Biochemist: The target is a tetratrico peptide repeat-containing protein from Bacillales: MEPKWETVVMNGWENKDDETKLIEYFLEVVDKYPNSARAKFELANAYDFTGQENKAISLYEDSISIGLDAEYEAYALLQLGSSLRNVGRIDDAIRILSDAEQRYPEFPSISMFLGIAMHDKNRNAEALRKNLNVMLRHVKTSDIERYRMALENYIKDIKS

The starting nanobody, numbered sequentially, is: QVQLVESGGGLVQPGGSLRLSCAASGFTLSIYAMGWFRQDPGKEREFVAALSSLKGYTAYADSVKGRFTISRDNAKNTLYLQMNNPKPEDTAVYYCARSKYGGANPDPSKYDYWGQGTQVTVSS

Co-folded model of the target and the binder:
Amino acid sequence: MEPKWETVVMNGWENKDDETKLIEYFLEVVDKYPNSARAKFELANAYDFTGQENKAISLYEDSISIGLDAEYEAYALLQLGSSLRNVGRIDDAIRILSDAEQRYPEFPSISMFLGIAMHDKNRNAEALRKNLNVMLRHVKTSDIERYRMALENYIKDIKS
Amino acid sequence: QVQLVESGGGLVQPGGSLRLSCAASGFTLSIYAMGWFRQDPGKEREFVAALSSLKGYTAYADSVKGRFTISRDNAKNTLYLQMNNPKPEDTAVYYCARSKYGGANPDPSKYDYWGQGTQVTVSS
Repeated sequence: MEPKWETVVMNGWENKDDETKLIEYFLEVVDKYPNSARAKFELANAYDFTGQENKAISLYEDSISIGLDAEYEAYALLQLGSSLRNVGRIDDAIRILSDAEQRYPEFPSISMFLGIAMHDKNRNAEALRKNLNVMLRHVKTSDIERYRMALENYIKDIKS
Repeated sequence: QVQLVESGGGLVQPGGSLRLSCAASGFTLSIYAMGWFRQDPGKEREFVAALSSLKGYTAYADSVKGRFTISRDNAKNTLYLQMNNPKPEDTAVYYCARSKYGGANPDPSKYDYWGQGTQVTVSS
């Protein structure tokens, strides 16, 4: 029977100021639910928060490989890409985030993290174009709409 | 555009071996779970094997466990099914498929792209 994950996660993060307790809590959650992709995803979050990105990377990969619901898979792919970037594996981050963007185009945050990783590789025009297009696609305020056509034209002209 | 192209099918003798290939284009194969299914005329597709995304966890139908091996070559973006000690009941059209999700799953409804299939015939 699946636990009430929101409660389990909230209880764990009561320990955010004690890294040892935070990690121990989510290790116990994984031990209690050893076949749960969600449990491994949440332990990965704790390792990422405490700066242990290489452990987080392995657990994000594991959680995705076991199988997450679409929403949590999107989060896991994004966070895997972010952790890869943080450890200097920029090309790997770009590959993961690019595929995640194709799979989950409704999650603009993936595109934003991809743009950050592109910037790390000096693909600055590509990064700028990507993030501006994300803003135009997902932000519908009247001020953006007033300038939409002009912005679309300028974005087409952004070159590397 | 996503494409899956199977090859390597044909006639094989019982106790022999055959390796099926599935060349993928339009996506990075290792990011998705992949599967092999097979189908006899007039029947529904039957699960054979699946390989999860990333870590590459495997699942096999009981009827092929120990005889067939699913694997991939990420550099060639190609999925494989090694068929050892095939039996006459393994005769079918074999399909490569890409999952909507990252986990290895025997349910064909979890797969969003399918190849055209390759015929495997195990002689008597």

Structural biologist: All structures and binding effects here are predictions from modelled interfaces, not measurements.

Biochemist: What happens when the nanobody has tyrosine 32 to histidine, tyrosine 57 to alanine and glycine 103 to histidine?

Structural biologist: That mutant ranks far lower than the starting design, our reference. Originally, Tyr32 rests against the target's Arg103, while Tyr57 hydrogen-bonds to target Asp62 and covers Ser65 and Ile66. Gly103 only grazes the target. Losing the Tyr57 ring may matter, but the mutant cannot be placed reliably, and no change is isolated.

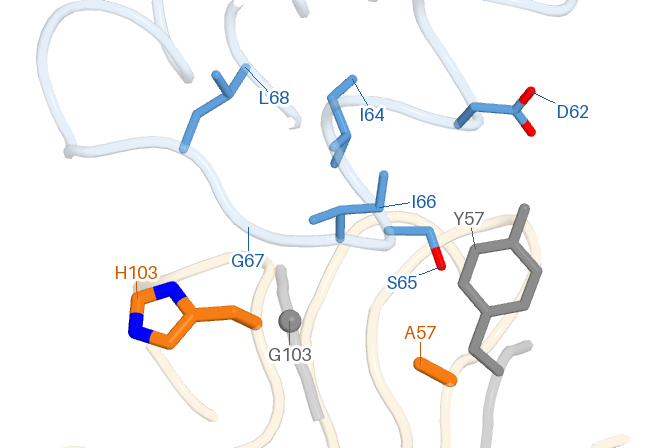
Glycine 103 to histidine and tyrosine 57 to alanine, with old side chains gray, new ones orange, and target residues, including Asp62 and Gly67, blue. The close-ups each come from a single predicted structure, whose polar contacts are dashed; the discussion ignores those that don't recur across predictions.

Biochemist: And tyrosine 32 to glutamate with lysine 55 to arginine?

Structural biologist: The pair is computed to be strongly unfavorable. The reference's Lys55, in CDR2, hydrogen-bonds to target Ser58 and lies along Glu61, Asp62 and Ser65. Arginine keeps the charge with a bulkier tip, while glutamate removes the ring beside target Arg103. Without a dependable structure, either could be responsible.

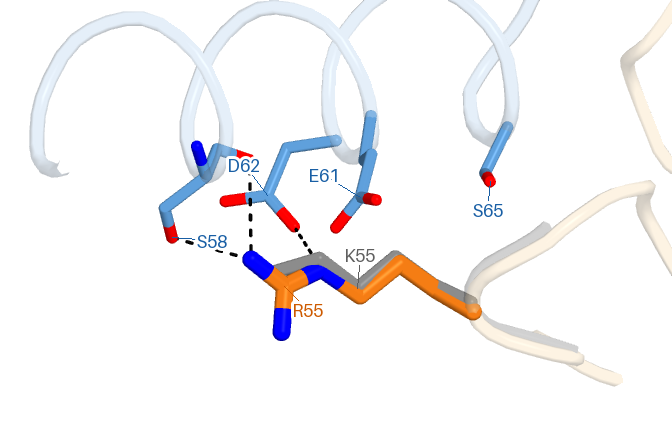
Lysine 55 to arginine, beside target Ser58, Glu61, Asp62 and Ser65.

Biochemist: What about lysine 55 to serine alone?

Structural biologist: It is much less likely to bind, by the model, and its placement is uncertain. I infer that this acidic patch suits a long, positive side chain, and serine has neither the reach nor the charge.

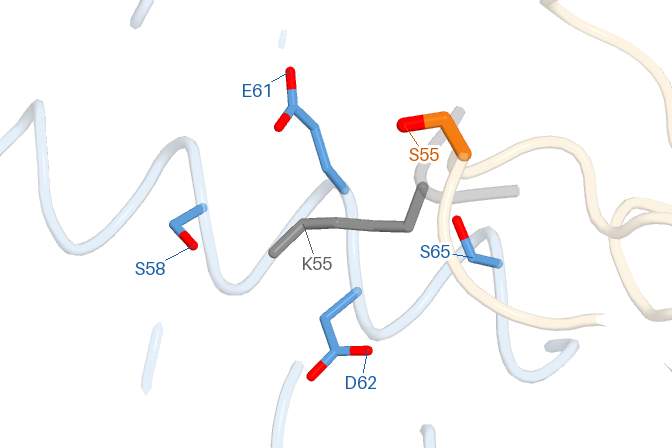
Lysine 55 to serine, overlaid on the reference pose near target Ser58, Glu61 and Asp62.

Biochemist: How does serine 52 to glutamine fare with tyrosine 57 to leucine?

Structural biologist: It gives a far poorer predicted binder, with no settled orientation. Both original side chains touch target Ser65. Glutamine may crowd that spot, and leucine cannot supply the hydrogen bond to target Asp62.

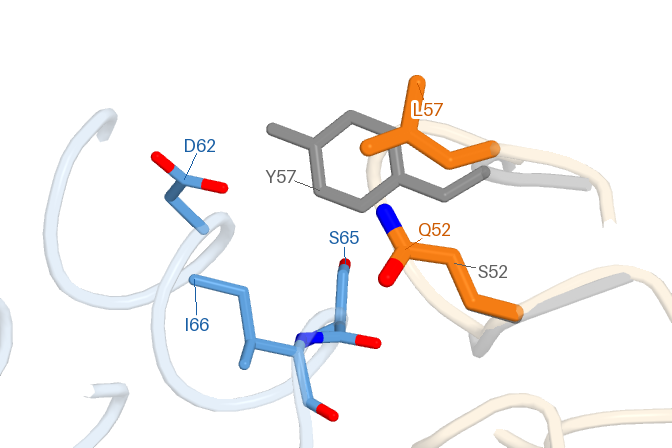
Serine 52 to glutamine and tyrosine 57 to leucine, overlaid on the reference pose near target Asp62, Ser65 and Ile66.

Biochemist: And just glycine 103 to serine?

Structural biologist: That ranks far lower. This CDR3 glycine only brushes the target from Ile64 to Gly67, and the mutant yields no trustworthy complex, so the contacts don't explain the drop.

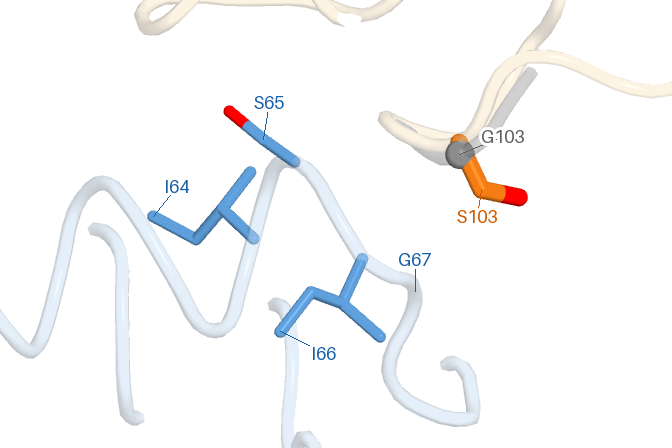
Glycine 103 to serine, beside target Ile64 through Gly67.

Biochemist: What about threonine 28 to alanine with glycine 102 to arginine?

Structural biologist: Binding becomes much less likely, by the model. In the reference, Thr28 hydrogen-bonds to target Asp99, and the Gly102 backbone to target Glu73. Alanine lacks the hydroxyl, and arginine may not fit where the backbone comes so close, though no reliable geometry confirms this.

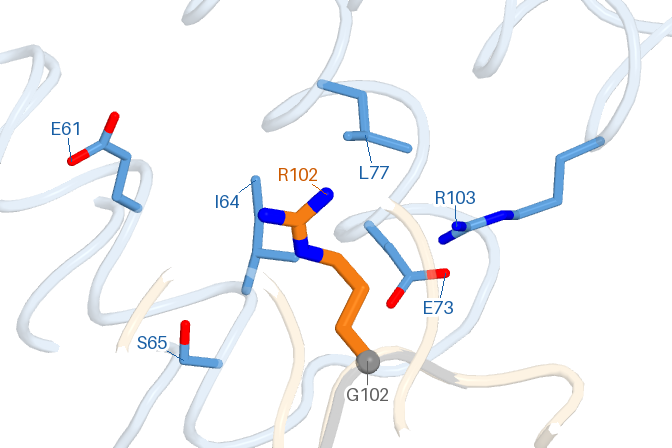
Glycine 102 to arginine, overlaid on the reference pose near target Ile64, Glu73 and Leu77.

Biochemist: Take tyrosine 101 to phenylalanine with alanine 104 to proline.

Structural biologist: This mutant ranks higher and becomes the reference. Where Tyr101 only skimmed target Glu73, Phe101 settles against target Ala70, a plausible nonpolar match. Pro104 lightly touches target Ser65, as alanine did, and also Ile66. It might stiffen the loop, but I can't divide the credit.

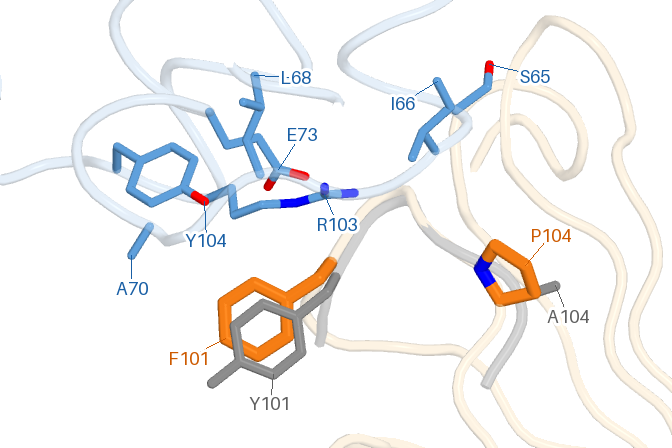
Tyrosine 101 to phenylalanine and alanine 104 to proline, near target Ser65, Ile66, Ala70 and Glu73.

Biochemist: What of leucine 54 to valine, plus phenylalanine 101 back to tyrosine?

Structural biologist: Together they are computed to be highly unfavorable, leaving the binding mode unclear. The reference's Leu54 lies against target Glu61 and Ile64, which the shorter valine may struggle to reach. The reversion could also disturb the contact with target Ala70.

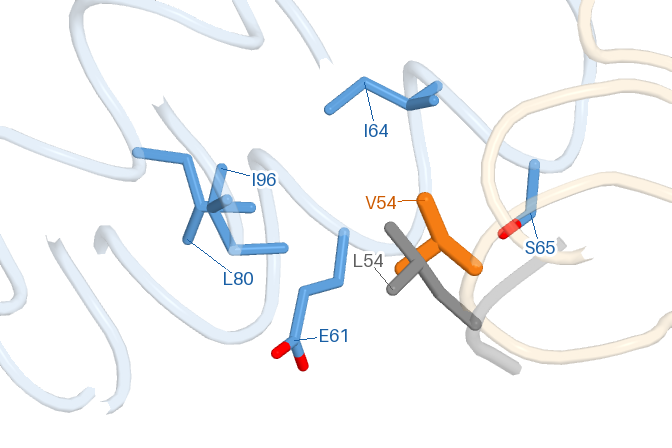
Leucine 54 to valine, near target Glu61, Ile64, Leu80 and Ile96.

Biochemist: And lysine 55 to histidine, tyrosine 57 to arginine and proline 104 to tyrosine?

Structural biologist: That is a much poorer predicted binder, with no convincing fit. It replaces both side chains that hydrogen-bond to target Ser58 and Asp62, and adds bulk where proline made little contact. Offering arginine to the acidic patch apparently doesn't compensate.

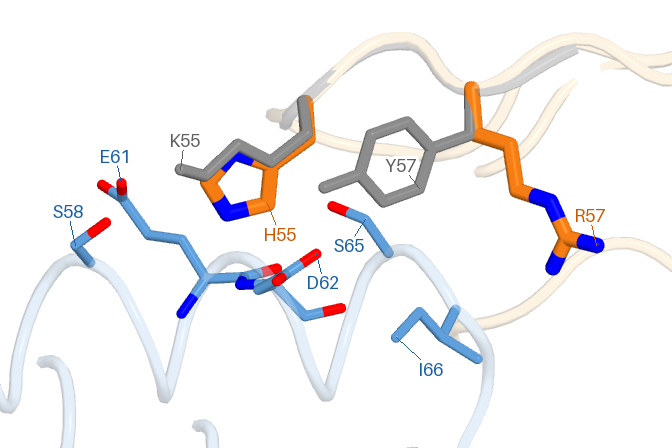
Lysine 55 to histidine and tyrosine 57 to arginine, overlaid on the reference pose near target Ser58, Asp62 and Ile66.

Biochemist: How about serine 52 to alanine, phenylalanine 101 to proline and glycine 102 to serine?

Structural biologist: The mutant ranks far below the reference. It gives up a hydroxyl near target Ser65 and the ring against Ala70. Proline and serine might also reshape the backbone that bonds to target Glu73, but the structure is too uncertain to tell.

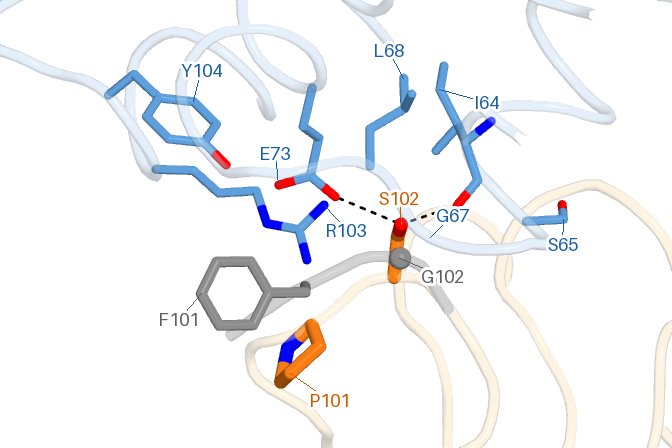
Phenylalanine 101 to proline and glycine 102 to serine, near target Ile64, Leu68 and Glu73.

Biochemist: Now serine 52 to asparagine, lysine 55 to arginine and proline 104 to valine?

Structural biologist: By the model, this one is far less likely to bind, and no clear arrangement emerges. All three original residues border target Ser65. Both mutants carrying Arg55 fare badly, hinting that charge alone can't replace lysine's fit, although neither isolates it.

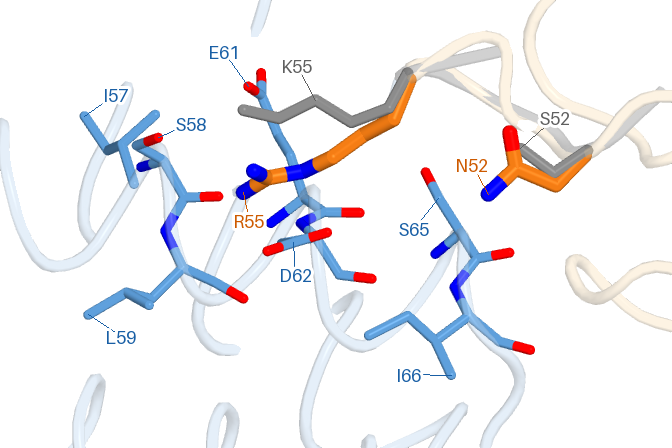
Serine 52 to asparagine and lysine 55 to arginine, overlaid on the reference pose near target Ser58, Asp62 and Ser65.

Biochemist: What does leucine 54 to phenylalanine do?

Structural biologist: It is computed to be favorable and joins the reference. The ring keeps leucine's contacts with target Glu61 and Ile64 and extends to Leu80 and Ile96, apparently filling a hydrophobic patch more completely. Elsewhere, the nanobody's Phe101 now meets target Glu73, and its Gly103 forms a backbone-to-backbone hydrogen bond with target Ile64.

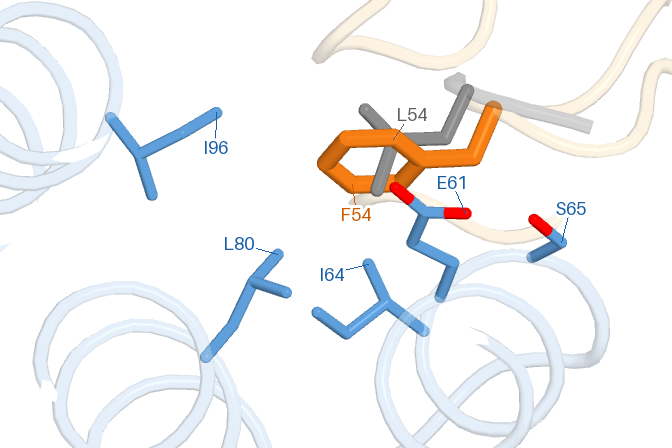
Leucine 54 to phenylalanine, among target Glu61, Ile64, Leu80 and Ile96.

Biochemist: And tyrosine 32 to glycine?

Structural biologist: It ranks lower. Glycine hardly reaches target Arg103, which the ring used to lie against. The nanobody's Lys100 gains a backbone hydrogen bond to that arginine, but its Arg98 now brings a like charge close. Lost packing and repulsion probably outweigh the new bond.

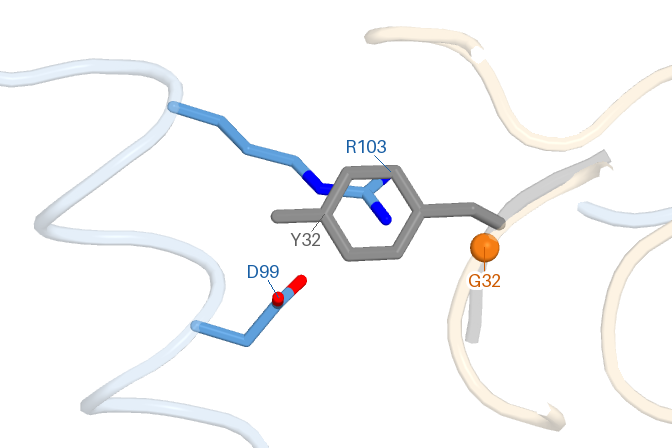
Tyrosine 32 to glycine, beside target Asp99 and Arg103.

Biochemist: What about tyrosine 57 to histidine with lysine 100 to histidine?

Structural biologist: The result is a poorer predicted binder. His57 still touches target Ser65 and Ile66 but loses Asp62, which forms a salt bridge with the nanobody's Lys55. His100 engages target Arg103 and Tyr104 more closely than lysine did, hydrogen-bonding to the arginine's backbone. Given those gains, I suspect the missing tyrosine.

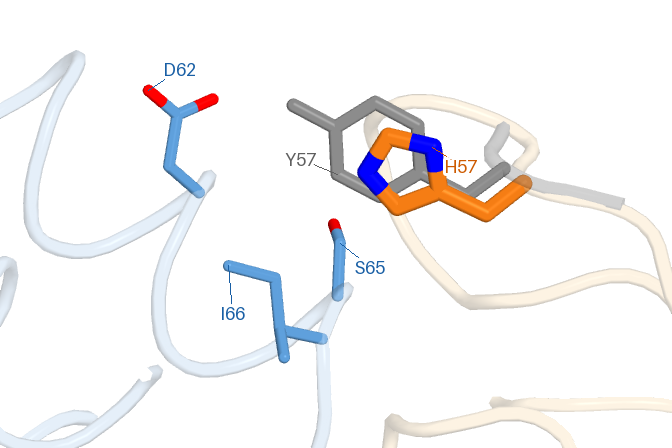
Tyrosine 57 to histidine, beside target Asp62, Ser65 and Ile66.

Biochemist: And isoleucine 31 to phenylalanine, glycine 103 to histidine and proline 104 back to alanine?

Structural biologist: This mutant is more likely to bind, by the model, and becomes the reference. Phe31 keeps target Ile96 and Asp99 and adds Arg95, while losing a backbone hydrogen bond to target Arg103. The nanobody's His103 trades the backbone bond with target Ile64 for contact with Gly67, so glycine isn't essential there. Ala104 merely grazes target Ser65, and Tyr32 gains a hydrogen bond to target Asp99. Broader coverage by the rings may help, but their contributions can't be separated.

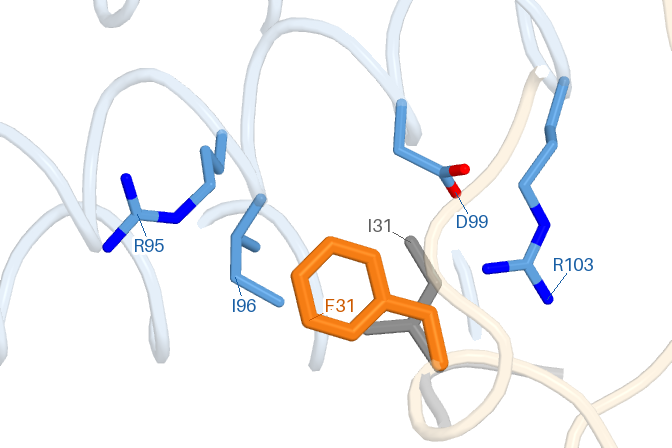
Isoleucine 31 to phenylalanine, near target Arg95, Ile96, Asp99 and Arg103.

Biochemist: What about lysine 100 to arginine, phenylalanine 101 to tyrosine and asparagine 105 to methionine?

Structural biologist: It ranks about level, so the reference stays. Arg100, like lysine, only brushes the target, and neither residue at 105 makes lasting contact. Tyr101 keeps target Ala70 and Glu73, and His103 adds target Ile66. Tyrosine's apparent tolerance here suggests that Val54 was the larger problem earlier.

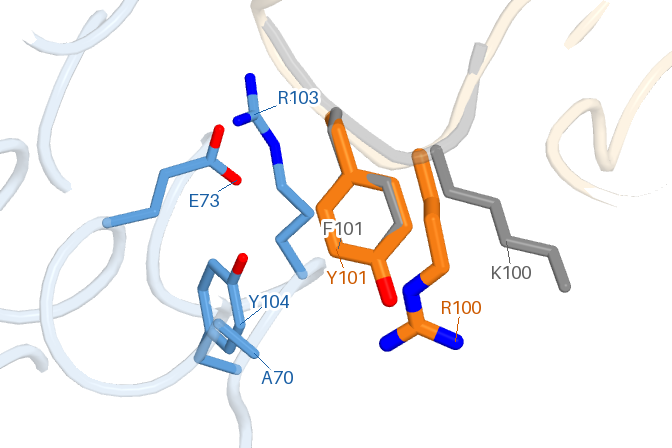
Lysine 100 to arginine and phenylalanine 101 to tyrosine, near target Ala70, Glu73, Arg103 and Tyr104.

Biochemist: Which design ranks highest overall?

Structural biologist: The one carrying Phe31, Phe54, Phe101 and His103. It is a far better predicted binder than the start, with a confidently modelled interface: QVQLVESGGGLVQPGGSLRLSCAASGFTLSFYAMGWFRQDPGKEREFVAALSSFKGYTAYADSVKGRFTISRDNAKNTLYLQMNNPKPEDTAVYYCARSKFGHANPDPSKYDYWGQGTQVTVSS

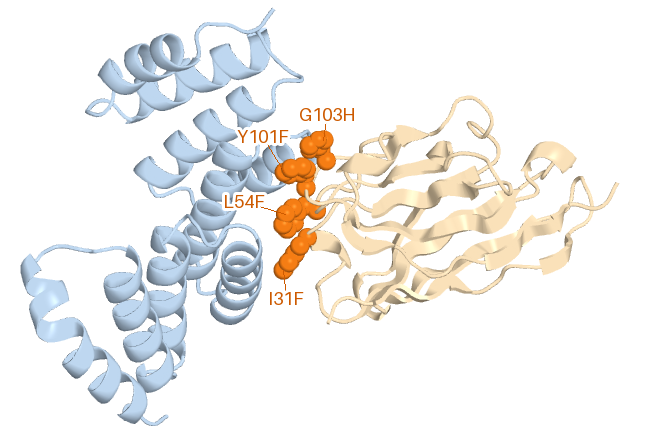
The final complex, with the target pale blue, the nanobody pale orange, and side chains that differ from the start as orange spheres.

Biochemist: So what does this target want from a binder?

Structural biologist: In CDR2, the predictions favor a large hydrophobic ring at 54 reaching target Ile64, Leu80 and Ile96, lysine at 55 along the acidic patch, and tyrosine at 57 bonding to target Asp62. Serines 52 and 53 sit against target Ser65.

In CDR1, they favor an aromatic at 32, and probably at 31, against the target helix spanning Arg95 to Arg103. In CDR3, they point to a ring at 101 on target Ala70 and glycine at 102 beside target Glu73, with histidine accommodated at 103.

The clearest things to avoid in the nanobody are serine at 55 or 103 and glycine at 32. Shortening residue 54 or replacing Ser52, Tyr57 or Gly102 also looks unfavorable, though that evidence comes only from combined changes.